# Shaping a nanobody against a response regulator receiver domain

The target is a response regulator receiver domain-containing protein from Neisseriales, or possibly one domain of it: MSKQVLIVDDSRVSRMLARAYLEESRPDWQFFEASCGEDAIALVQKEAIELVTLDVNMPGMSGLAAGEQILRLRPKAQVVVLSANVQSSVRQRAESLGMQFLQKPITESTIARLLELVEGT

The starting binder is a nanobody (VHH): QLQLVESGGGLVQAGGSMRLSCAASGSISFVLMGWHRQAPGKQRELVAAIVLRTIWYDDSVKGRFTISRDNTKNTVYLQMNSLKVEDTAVYYCARGPAENPDIVYWGQGTQVTVSS

The predicted pose of the binder on its target:
């Protein structure tokens, strides 16, 4: 069973890590990538994206702003923001906007936690 | 303390081949490993990377370079074929820590010189 996943991060390395760990755990999922919020929004308009992972800290449009717009376009999509910032205000803001929150770095355990969040709903 | 040791560099004629090796003092099984290069007067650039089954190549080397690894020897390789003069650079092995991909450990570098 396939899931359509969009990975959004301005760092190529971060996208590689997220994709690699997700593919290892879910080899039948389909992956799309974007390096900025604007490109992510364009992809969501074009593809039936079911899960979005978003880095909070990106040049230009922030991950929180992008996630909010994505949820308006695709209300049934799950959006998980990833942040190195441990302040509870960032988590609370993401959750108040309907997004789930995970702390960076992107590791095997971070992605295992992501899978628990998105598959346990 | 993690250590990365590159080897295999040297002088090669254009059109030739060369294989670089990077031996890590610790496990690389679930860690992103990459090859960067820095040509004279230029910024260091990522040319190839591998994590698990995910591989990426820069367009300038795609089809000519192959990254691979041997997890039992904790070693990553860069096979460079059809070398061009513009491939001349110091090549660096890099490892990102599993907990923080923004922190990169660097090897000492190995010089690759491609003569026309």
């Amino acid at each position: 069973m396939s899931k359509q996943v969009l990975i959004v991060d301005d760092s190529r390395v971060s996208r590689m890590l997220a994709r690699a760990y997700l593919e290892e755990s879910r080899p039948d999922w389909q992956f799309f990538e974007a390096s900025c919020g604007e490109d992510a929004i364009a992809l969501v308009q074009k593809e039936a994206i079911e899960l979005v992972t978003l880095d909070v800290n990106m040049p230009g449009m922030s991950g929180l702003a992008a996630g909010e717009q994505i949820l308006r376009l695709r209300p049934k999509a799950q959006v998980v923001v990833l942040s190195a910032n441990v302040q509870s205000s960032v988590r609370q803001r993401a959750e108040s906007l309907g997004m789930q929150f995970l702390q960076k770095p992107i590791t095997e355990s971070t992605i295992a936690r992501l899978l628990e969040l998105v598959e346990g709903t | 303390q993690l250590q990365l040791v590159e080897s295999g560099g040297g002088l090669v004629q254009a059109g030739g081949s060369m294989r670089l090796s990077c031996a890590a003092s610790g496990s690389i099984s679930f860690v992103l490993m990459g090859w960067h290069r820095q040509a004279p007067g230029k910024q260091r650039e990522l040319v190839a990377a591998i994590v698990l089954r995910t591989i990426w190549y820069d367009d300038s080397v795609k089809g000519r370079f192959t990254i691979s690894r041997d997890n039992t020897k904790n070693t990553v390789y860069l096979q460079m074929n059809s070398l061009k003069v513009e491939d001349t650079a110091v090549y660096y092995c890099a490892r990102g820590p599993a907990e923080n991909p923004d922190i990169v450990y660097w090897g000492q570098g190995t010089q690759v010189t491609v003569s026309s």

The site is mostly helical. Target residues Val13, Met16, Leu17, Ala20 and Tyr21 form a largely nonpolar strip, bordered by Arg12, Arg19, Glu23 and Glu24, with the stretch from Pro105 to Glu108 alongside. Numbering runs sequentially along each chain, without an antibody scheme.

Every structure and binding effect here comes from computation, not measurement. Each mutant is built on and compared with the baseline, the best design so far.

## CDR2 and its neighbors around target Met16

What happens with Trp56Gln/Asn100Arg? Trp56, in CDR2, lies against target Arg12 and Met16, while Asn100, in CDR3, only grazes target Pro105.

The pair is computed to be unfavorable and is dropped. Gln56 keeps the same partners and hydrogen-bonds to Arg12, but Arg100 finds no lasting contact. Binder Val51 and Pro97 gain target Tyr21 and Leu17 respectively, while binder Leu32 loses target Val13. A hydrogen bond may not repay the lost nonpolar surface, though either mutation could be responsible.

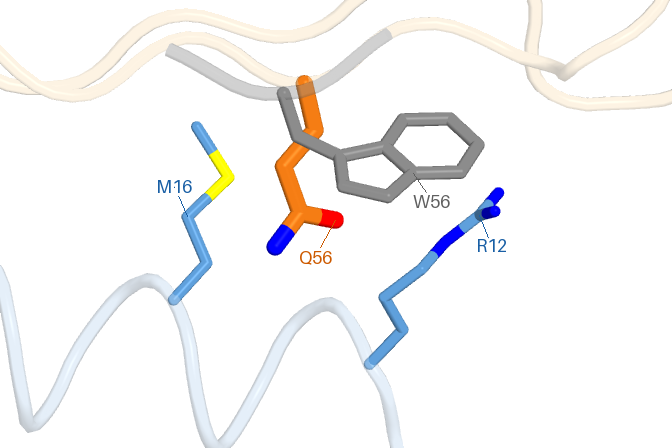
Trp56Gln beside target Arg12 and Met16, with the old side chain in gray, the new one in orange and target residues in blue. Only one of the repeated predictions is pictured each time, with dashes for its possible hydrogen bonds; the discussion ignores those that don't recur across predictions.

How does Leu32Phe/Trp56Tyr fare? Leu32, in CDR1, rests on target Val13, Met16 and Leu17, and Trp56 again starts against target Arg12 and Met16.

This mutant is computed to be unfavorable, so the baseline stands. Tyr56 keeps the tryptophan's partners, but Phe32 loses Leu17. Binder Phe30 also leaves target Glu108, although binder Thr54 gains a hydrogen bond to target Glu23. Poorer coverage of the nonpolar strip is a plausible cause.

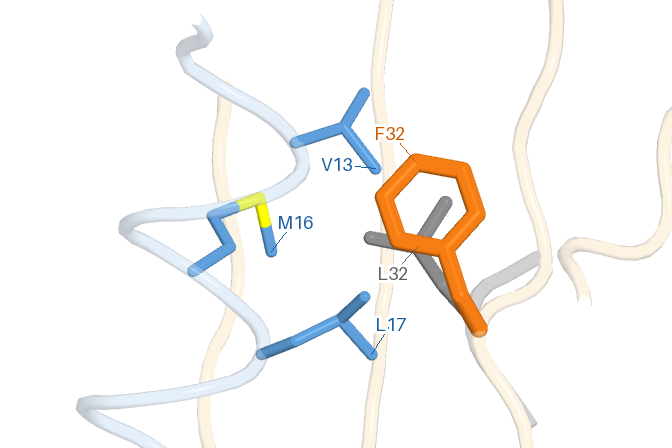
Leu32Phe with target Val13, Met16 and Leu17.

## CDR1 beside target Tyr21

Binder Phe30 hydrogen-bonds through its backbone to target Tyr21 and leans on target Glu108. What does Phe30Pro do?

It is computed to be neutral and is not kept. Pro30 preserves the hydrogen bond and rests against Tyr21 in place of Glu108, which suggests that the aromatic ring is dispensable.

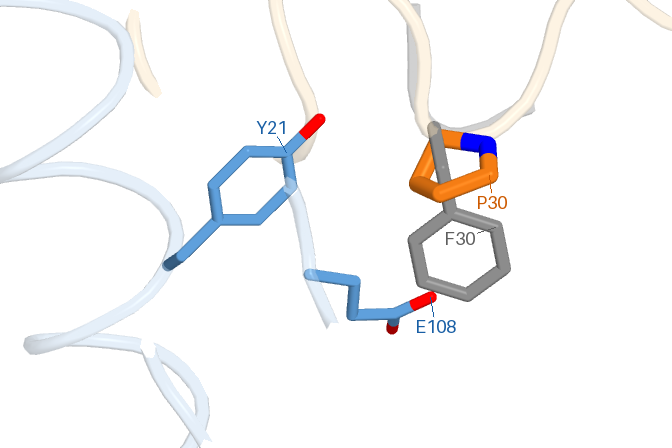
Phe30Pro with target Tyr21 and Glu108.

And what if Phe30Leu puts a flexible aliphatic side chain by target Tyr21 and Glu108?

The computed effect is again neutral, and Phe30 stays. Leu30 gives up Glu108 and retains only the bond to Tyr21. Since the backbone supplies that bond, different side chains can probably support it.

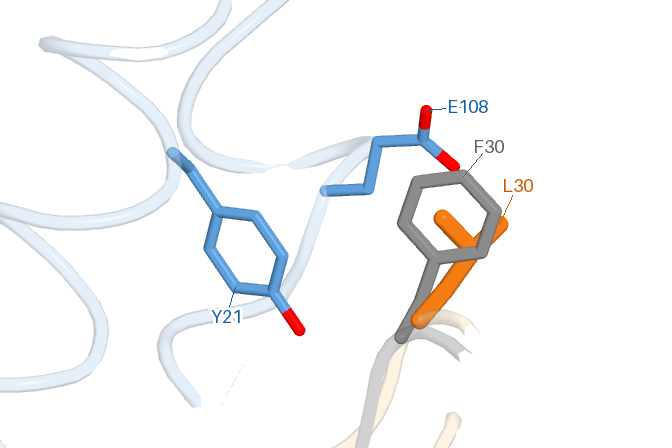
Phe30Leu with target Tyr21 and Glu108.

What should we expect from Phe30Val/Thr54Pro? It changes that same CDR1 residue together with Thr54, which lies against target Met16 and Ala20 in CDR2.

The combination is computed to be strongly unfavorable and is discarded. No reliable binding arrangement emerges, so there are no new contacts to read. Proline restricts the backbone and removes an amide hydrogen, which might distort CDR2. The tolerance of position 30 makes Pro54 the likelier cause, but neither mutation is tested alone.

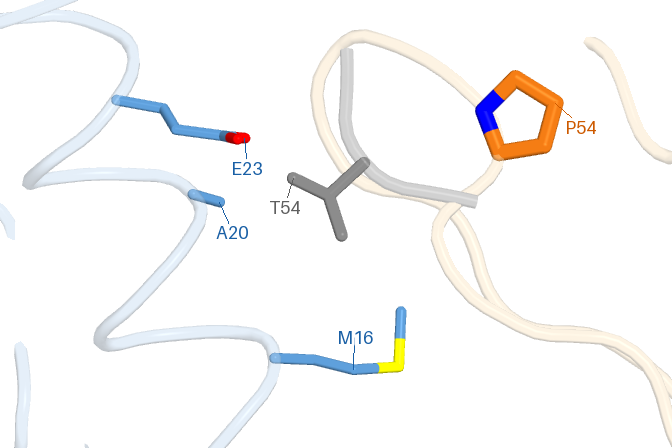
Thr54Pro laid onto the baseline's pose, with target Met16, Ala20 and Glu23.

## CDR2 and CDR1 along the nonpolar strip

Suppose an aromatic ring is added at one position and removed at another, as in Leu52Tyr/Trp56Leu. Leu52 touches target Ala20, Tyr21 and Glu24, and Trp56 covers target Arg12 and Met16. Where does the balance fall?

The exchange is computed to be neutral, leaving the baseline unchanged. Tyr52 keeps its neighbors and adds a hydrogen bond to target Glu108, while Leu56 adds target Val13. Binder Val51 gains target Tyr21, and binder Leu32 loses Val13. Gains and losses may cancel, or both positions may simply be tolerant.

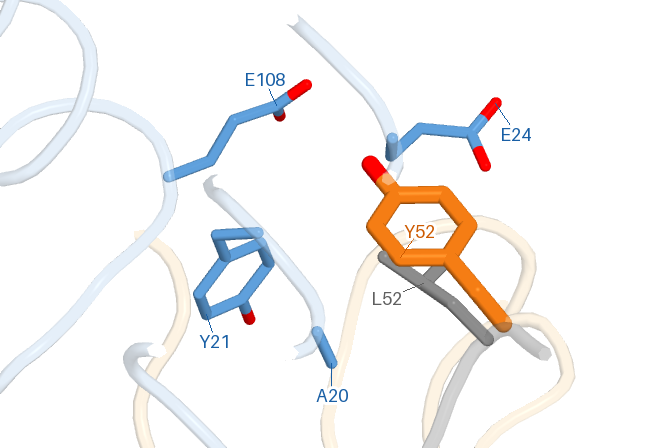
Leu52Tyr with target Ala20, Tyr21, Glu24 and Glu108.

Binder Val51 sits on target Met16 and Ala20. What does the extra carbon of Val51Leu change?

Overall the mutation is computed to be neutral, and it is not adopted. Leu51 leaves Met16 and lies against target Leu17, Ala20 and Tyr21, while binder Arg53 and Thr54 pick up target Glu23. However, binder Phe30 loses its Tyr21 hydrogen bond and its Glu108 contact, and binder Leu52 loses Ala20. The longer side chain seems to redistribute contacts without net benefit.

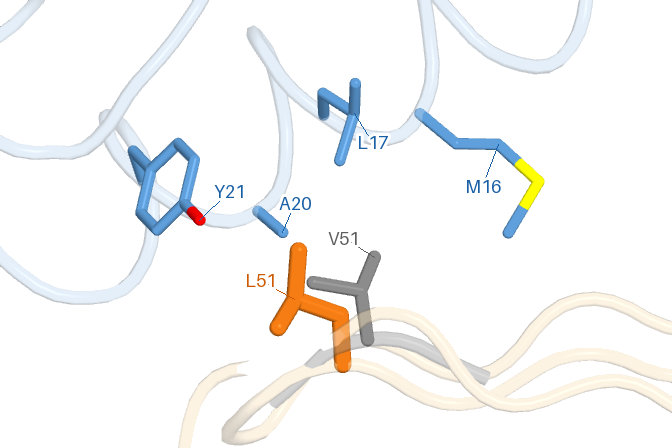
Val51Leu with target Met16, Leu17, Ala20 and Tyr21.

Does branching matter where binder Leu32 meets target Val13, Met16 and Leu17? Leu32Ile moves the branch while keeping the size.

A neutral result is computed, and leucine remains. Ile32 touches the same residues, so either shape appears to cover this patch.

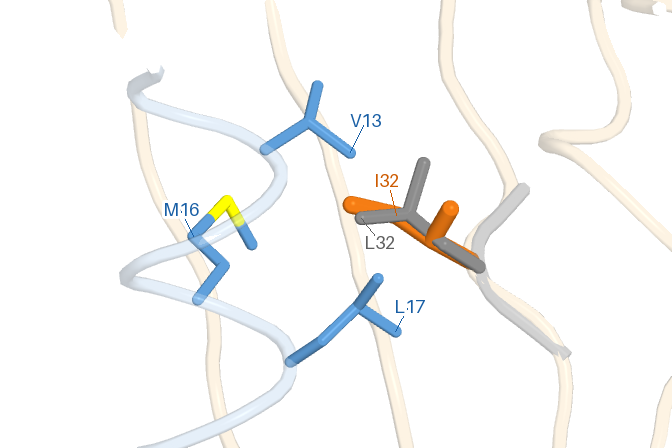
Leu32Ile with target Val13, Met16 and Leu17.

What about Thr54Val, which swaps a hydroxyl for a methyl group against target Met16 and Ala20?

This mutation is computed to be strongly favorable, and it enters the baseline. Val54 keeps those neighbors and also reaches target Arg19. Threonine and valine have nearly the same shape, so polarity is the likely explanation. A hydroxyl is costly to bury without a good partner, whereas a methyl suits methionine, alanine and the aliphatic stem of arginine.

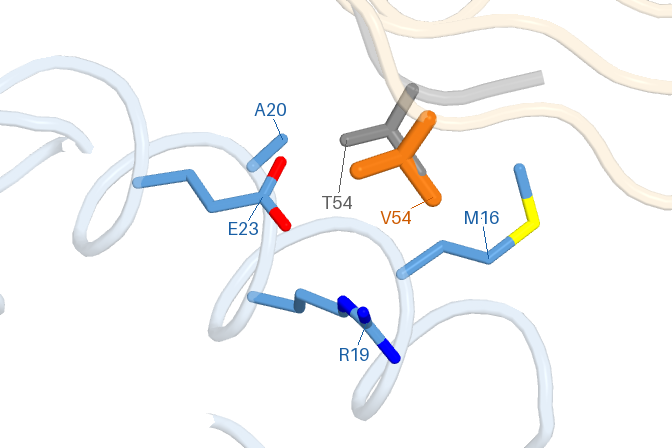
Thr54Val with target Met16, Arg19, Ala20 and Glu23.

With Val54 in place, how does Val51Met/Ile55Val compare? Val51 still contacts target Met16 and Ala20, while Ile55 only brushes Met16.

The two together are computed to be unfavorable, and neither is kept. Val55 remains marginal. Met51 lies against target Leu17, Ala20 and Tyr21, and binder Phe30 loses its hold on Tyr21 and Glu108. Leu51 causes a similar shift with no penalty, so these contacts alone do not explain the result.

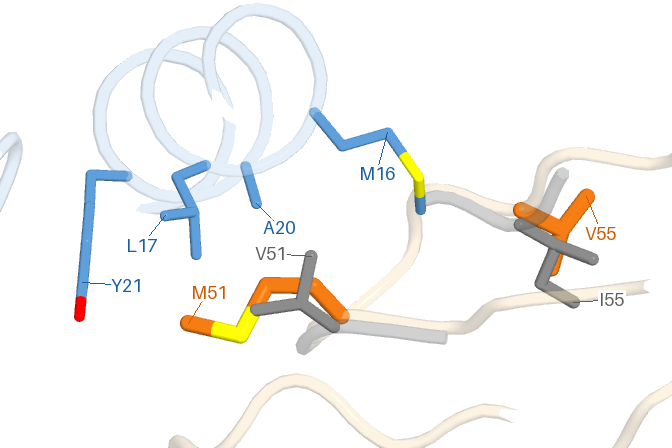
Val51Met/Ile55Val with target Met16, Leu17, Ala20 and Tyr21.

## CDR3 and CDR1 around target Val13

Gly96, at the base of CDR3, has no persistent contact with the target. What follows when Gly96Arg gives it a long, charged side chain?

The change is computed to be favorable, and Arg96 joins Val54 in the baseline. The arginine reaches target Val13 with no salt bridge in evidence. Binder Phe30 gains target Glu24, and binder Pro101 settles against target Leu17, as in the starting design. The benefit may come from added packing, a better positioned loop, or both.

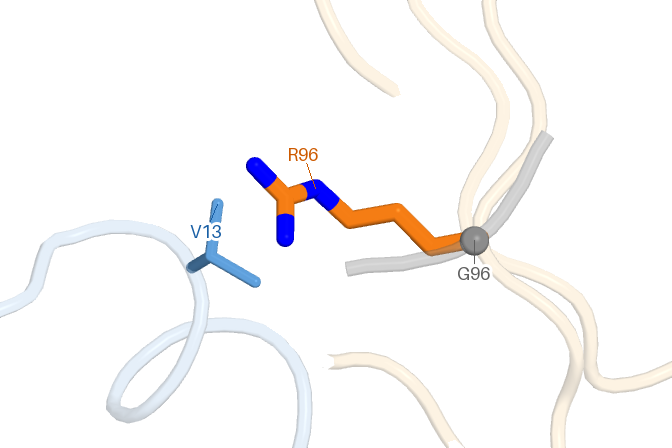
Gly96Arg with target Val13.

What does CDR1 make of Ser29Asp/Leu32Tyr? Ser29 has no regular partner on the target, and Leu32 covers target Val13, Met16 and Leu17.

Computed to be favorable, this pair is carried forward. Asp29 also lacks a steady partner, while Tyr32 spans the same patch as leucine, including the Leu17 that Phe32 loses. A ring may therefore help when it covers the whole patch. Still, the baseline has changed since the Phe32 mutant, and Asp29 could act through charge or loop shape, so the credit belongs to the pair.

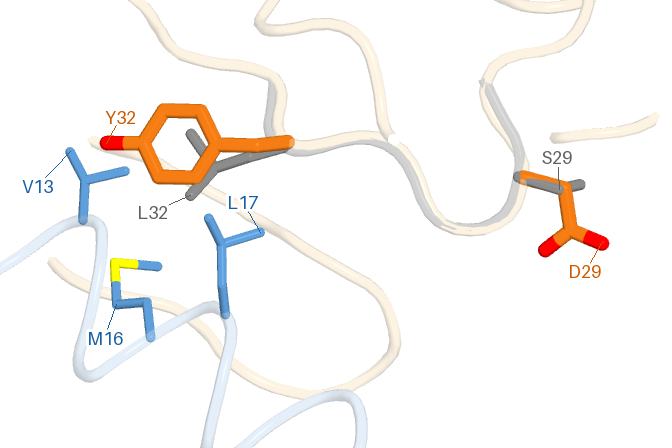
Ser29Asp/Leu32Tyr with target Val13, Met16 and Leu17.

## CDR3 beside the target's Pro105 loop

How does the interface respond to two larger nonpolar residues in Val54Ile/Pro101Trp? Val54 touches target Met16, Arg19 and Ala20, and Pro101 sits against target Leu17 and Pro105.

The mutant is computed to be strongly unfavorable and is set aside. Trp101 leaves Pro105 and spreads over target Leu17, Ala18, Tyr21, Ile106, Thr107 and Ile111. Meanwhile Ile54 loses Arg19, and binder Phe30 no longer rests against target Tyr21, Glu24 or Glu108. The tryptophan may crowd CDR1 aside, or the isoleucine may fit poorly. A broad footprint for one residue can evidently accompany a poorer predicted interface.

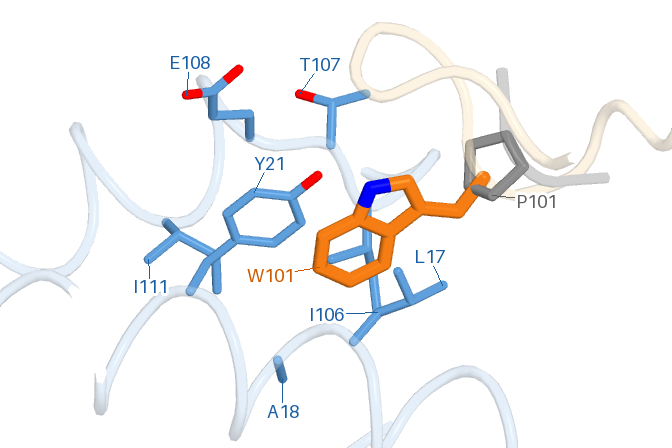
Pro101Trp with target Leu17, Ala18, Tyr21, Ile106, Thr107, Glu108 and Ile111.

Binder Asp102 just skims target Pro105. Does lengthening it through Asp102Glu make a difference?

The substitution is computed to be neutral, so Asp102 stays. Glu102 is equally peripheral and carries the same charge, which probably explains the lack of effect.

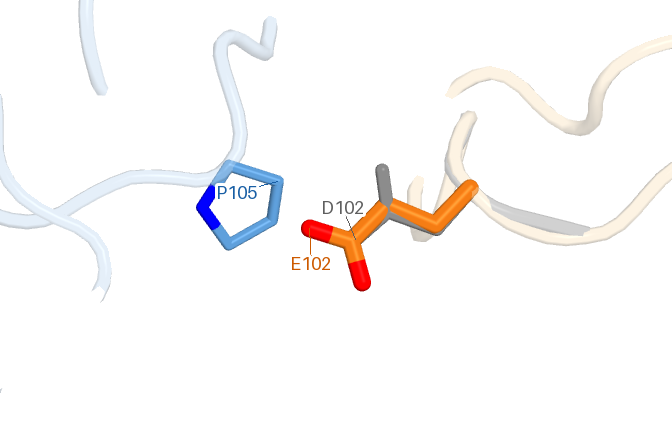
Asp102Glu with target Pro105.

What if Pro101Asn places a polar side chain where proline meets target Leu17 and Pro105?

Here the effect is computed to be unfavorable, and proline is retained. Asn101 keeps Leu17 and hydrogen-bonds to the backbone of target Ile106, but loses Pro105. Both replacements at position 101 give up that contact, suggesting that proline's compact fit, or its rigidity, matters.

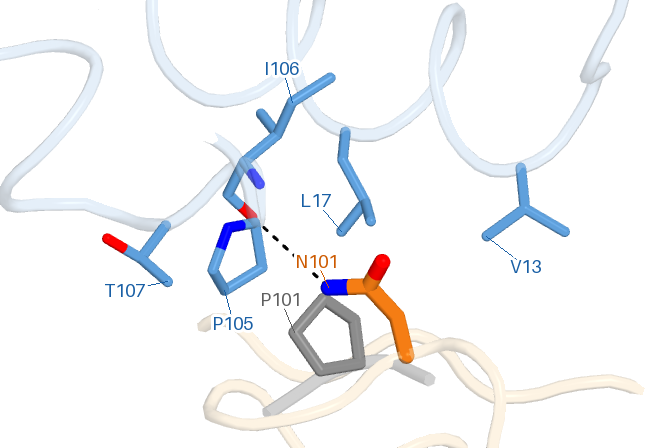
Pro101Asn with target Val13, Leu17, Pro105, Ile106 and Thr107.

## CDR2 beside target Arg12

What does Trp56Tyr do by itself, shrinking the ring that lies against target Arg12 and Met16?

Alone, it is computed to be neutral, and the baseline keeps Trp56. Tyr56 holds the same partners, so a smaller ring appears sufficient. This points toward Phe32 as the liability in Leu32Phe/Trp56Tyr, although the backgrounds differ.

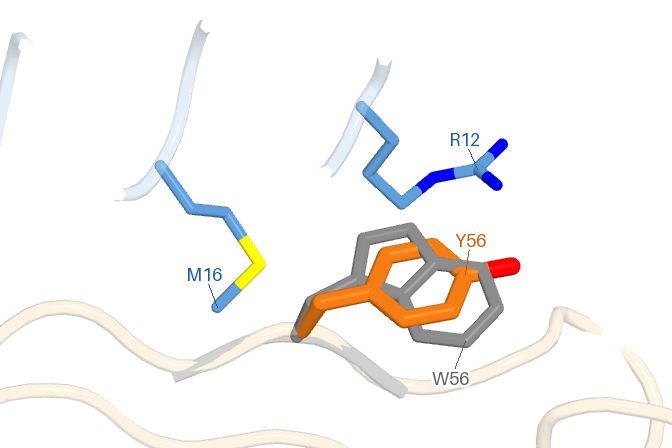
Trp56Tyr with target Arg12 and Met16.

## The whole interface

The best design carries Ser29Asp/Leu32Tyr/Thr54Val/Gly96Arg. Together these mutations are computed to be strongly favorable relative to the start, and the interface is predicted with confidence.

Its sequence is: QLQLVESGGGLVQAGGSMRLSCAASGSIDFVYMGWHRQAPGKQRELVAAIVLRVIWYDDSVKGRFTISRDNTKNTVYLQMNSLKVEDTAVYYCARRPAENPDIVYWGQGTQVTVSS

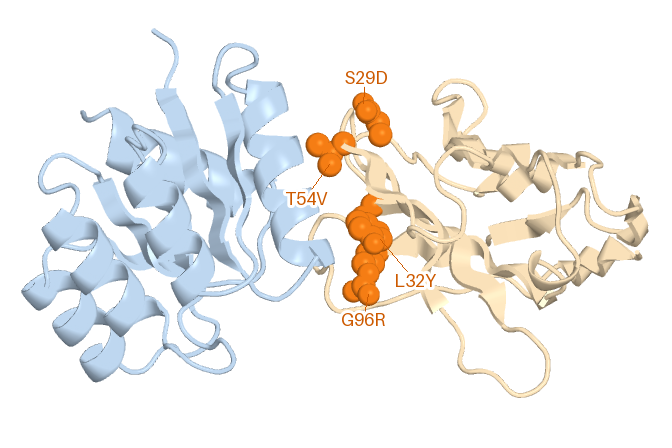
The final complex, with the target in pale blue, the binder in pale orange and the side chains that differ from the start as orange spheres.

What does this target want from a binder? The predictions favor close nonpolar coverage of its strip from Val13 to Tyr21, supplied by binder Tyr32, Ala49, Val51, Leu52, Val54 and Trp56. The clearest preference is valine over threonine at position 54. Position 32 does best with a side chain that reaches target Leu17 as well as Val13 and Met16, with tyrosine favored in the company of Asp29. Position 56 accepts tryptophan or tyrosine, and leucine alongside Tyr52.

At the edges, the predictions favor Arg96 against target Val13 and Pro101 against target Leu17 and Pro105. Binder Arg53 forms a salt bridge with target Glu24 and a hydrogen bond to the backbone of target Glu23, though no mutant tests its importance. Binder position 30 bonds to target Tyr21 through its backbone and accepts phenylalanine, leucine or proline.

The predictions argue against replacing Pro101 and offer no reward for lengthening Val51. Proline or isoleucine at 54, phenylalanine at 32 and glutamine at 56 also deserve caution, although each appears only with another mutation. A new hydrogen bond is not enough on its own, since the mutants predicted to bind better all preserve the existing nonpolar contacts.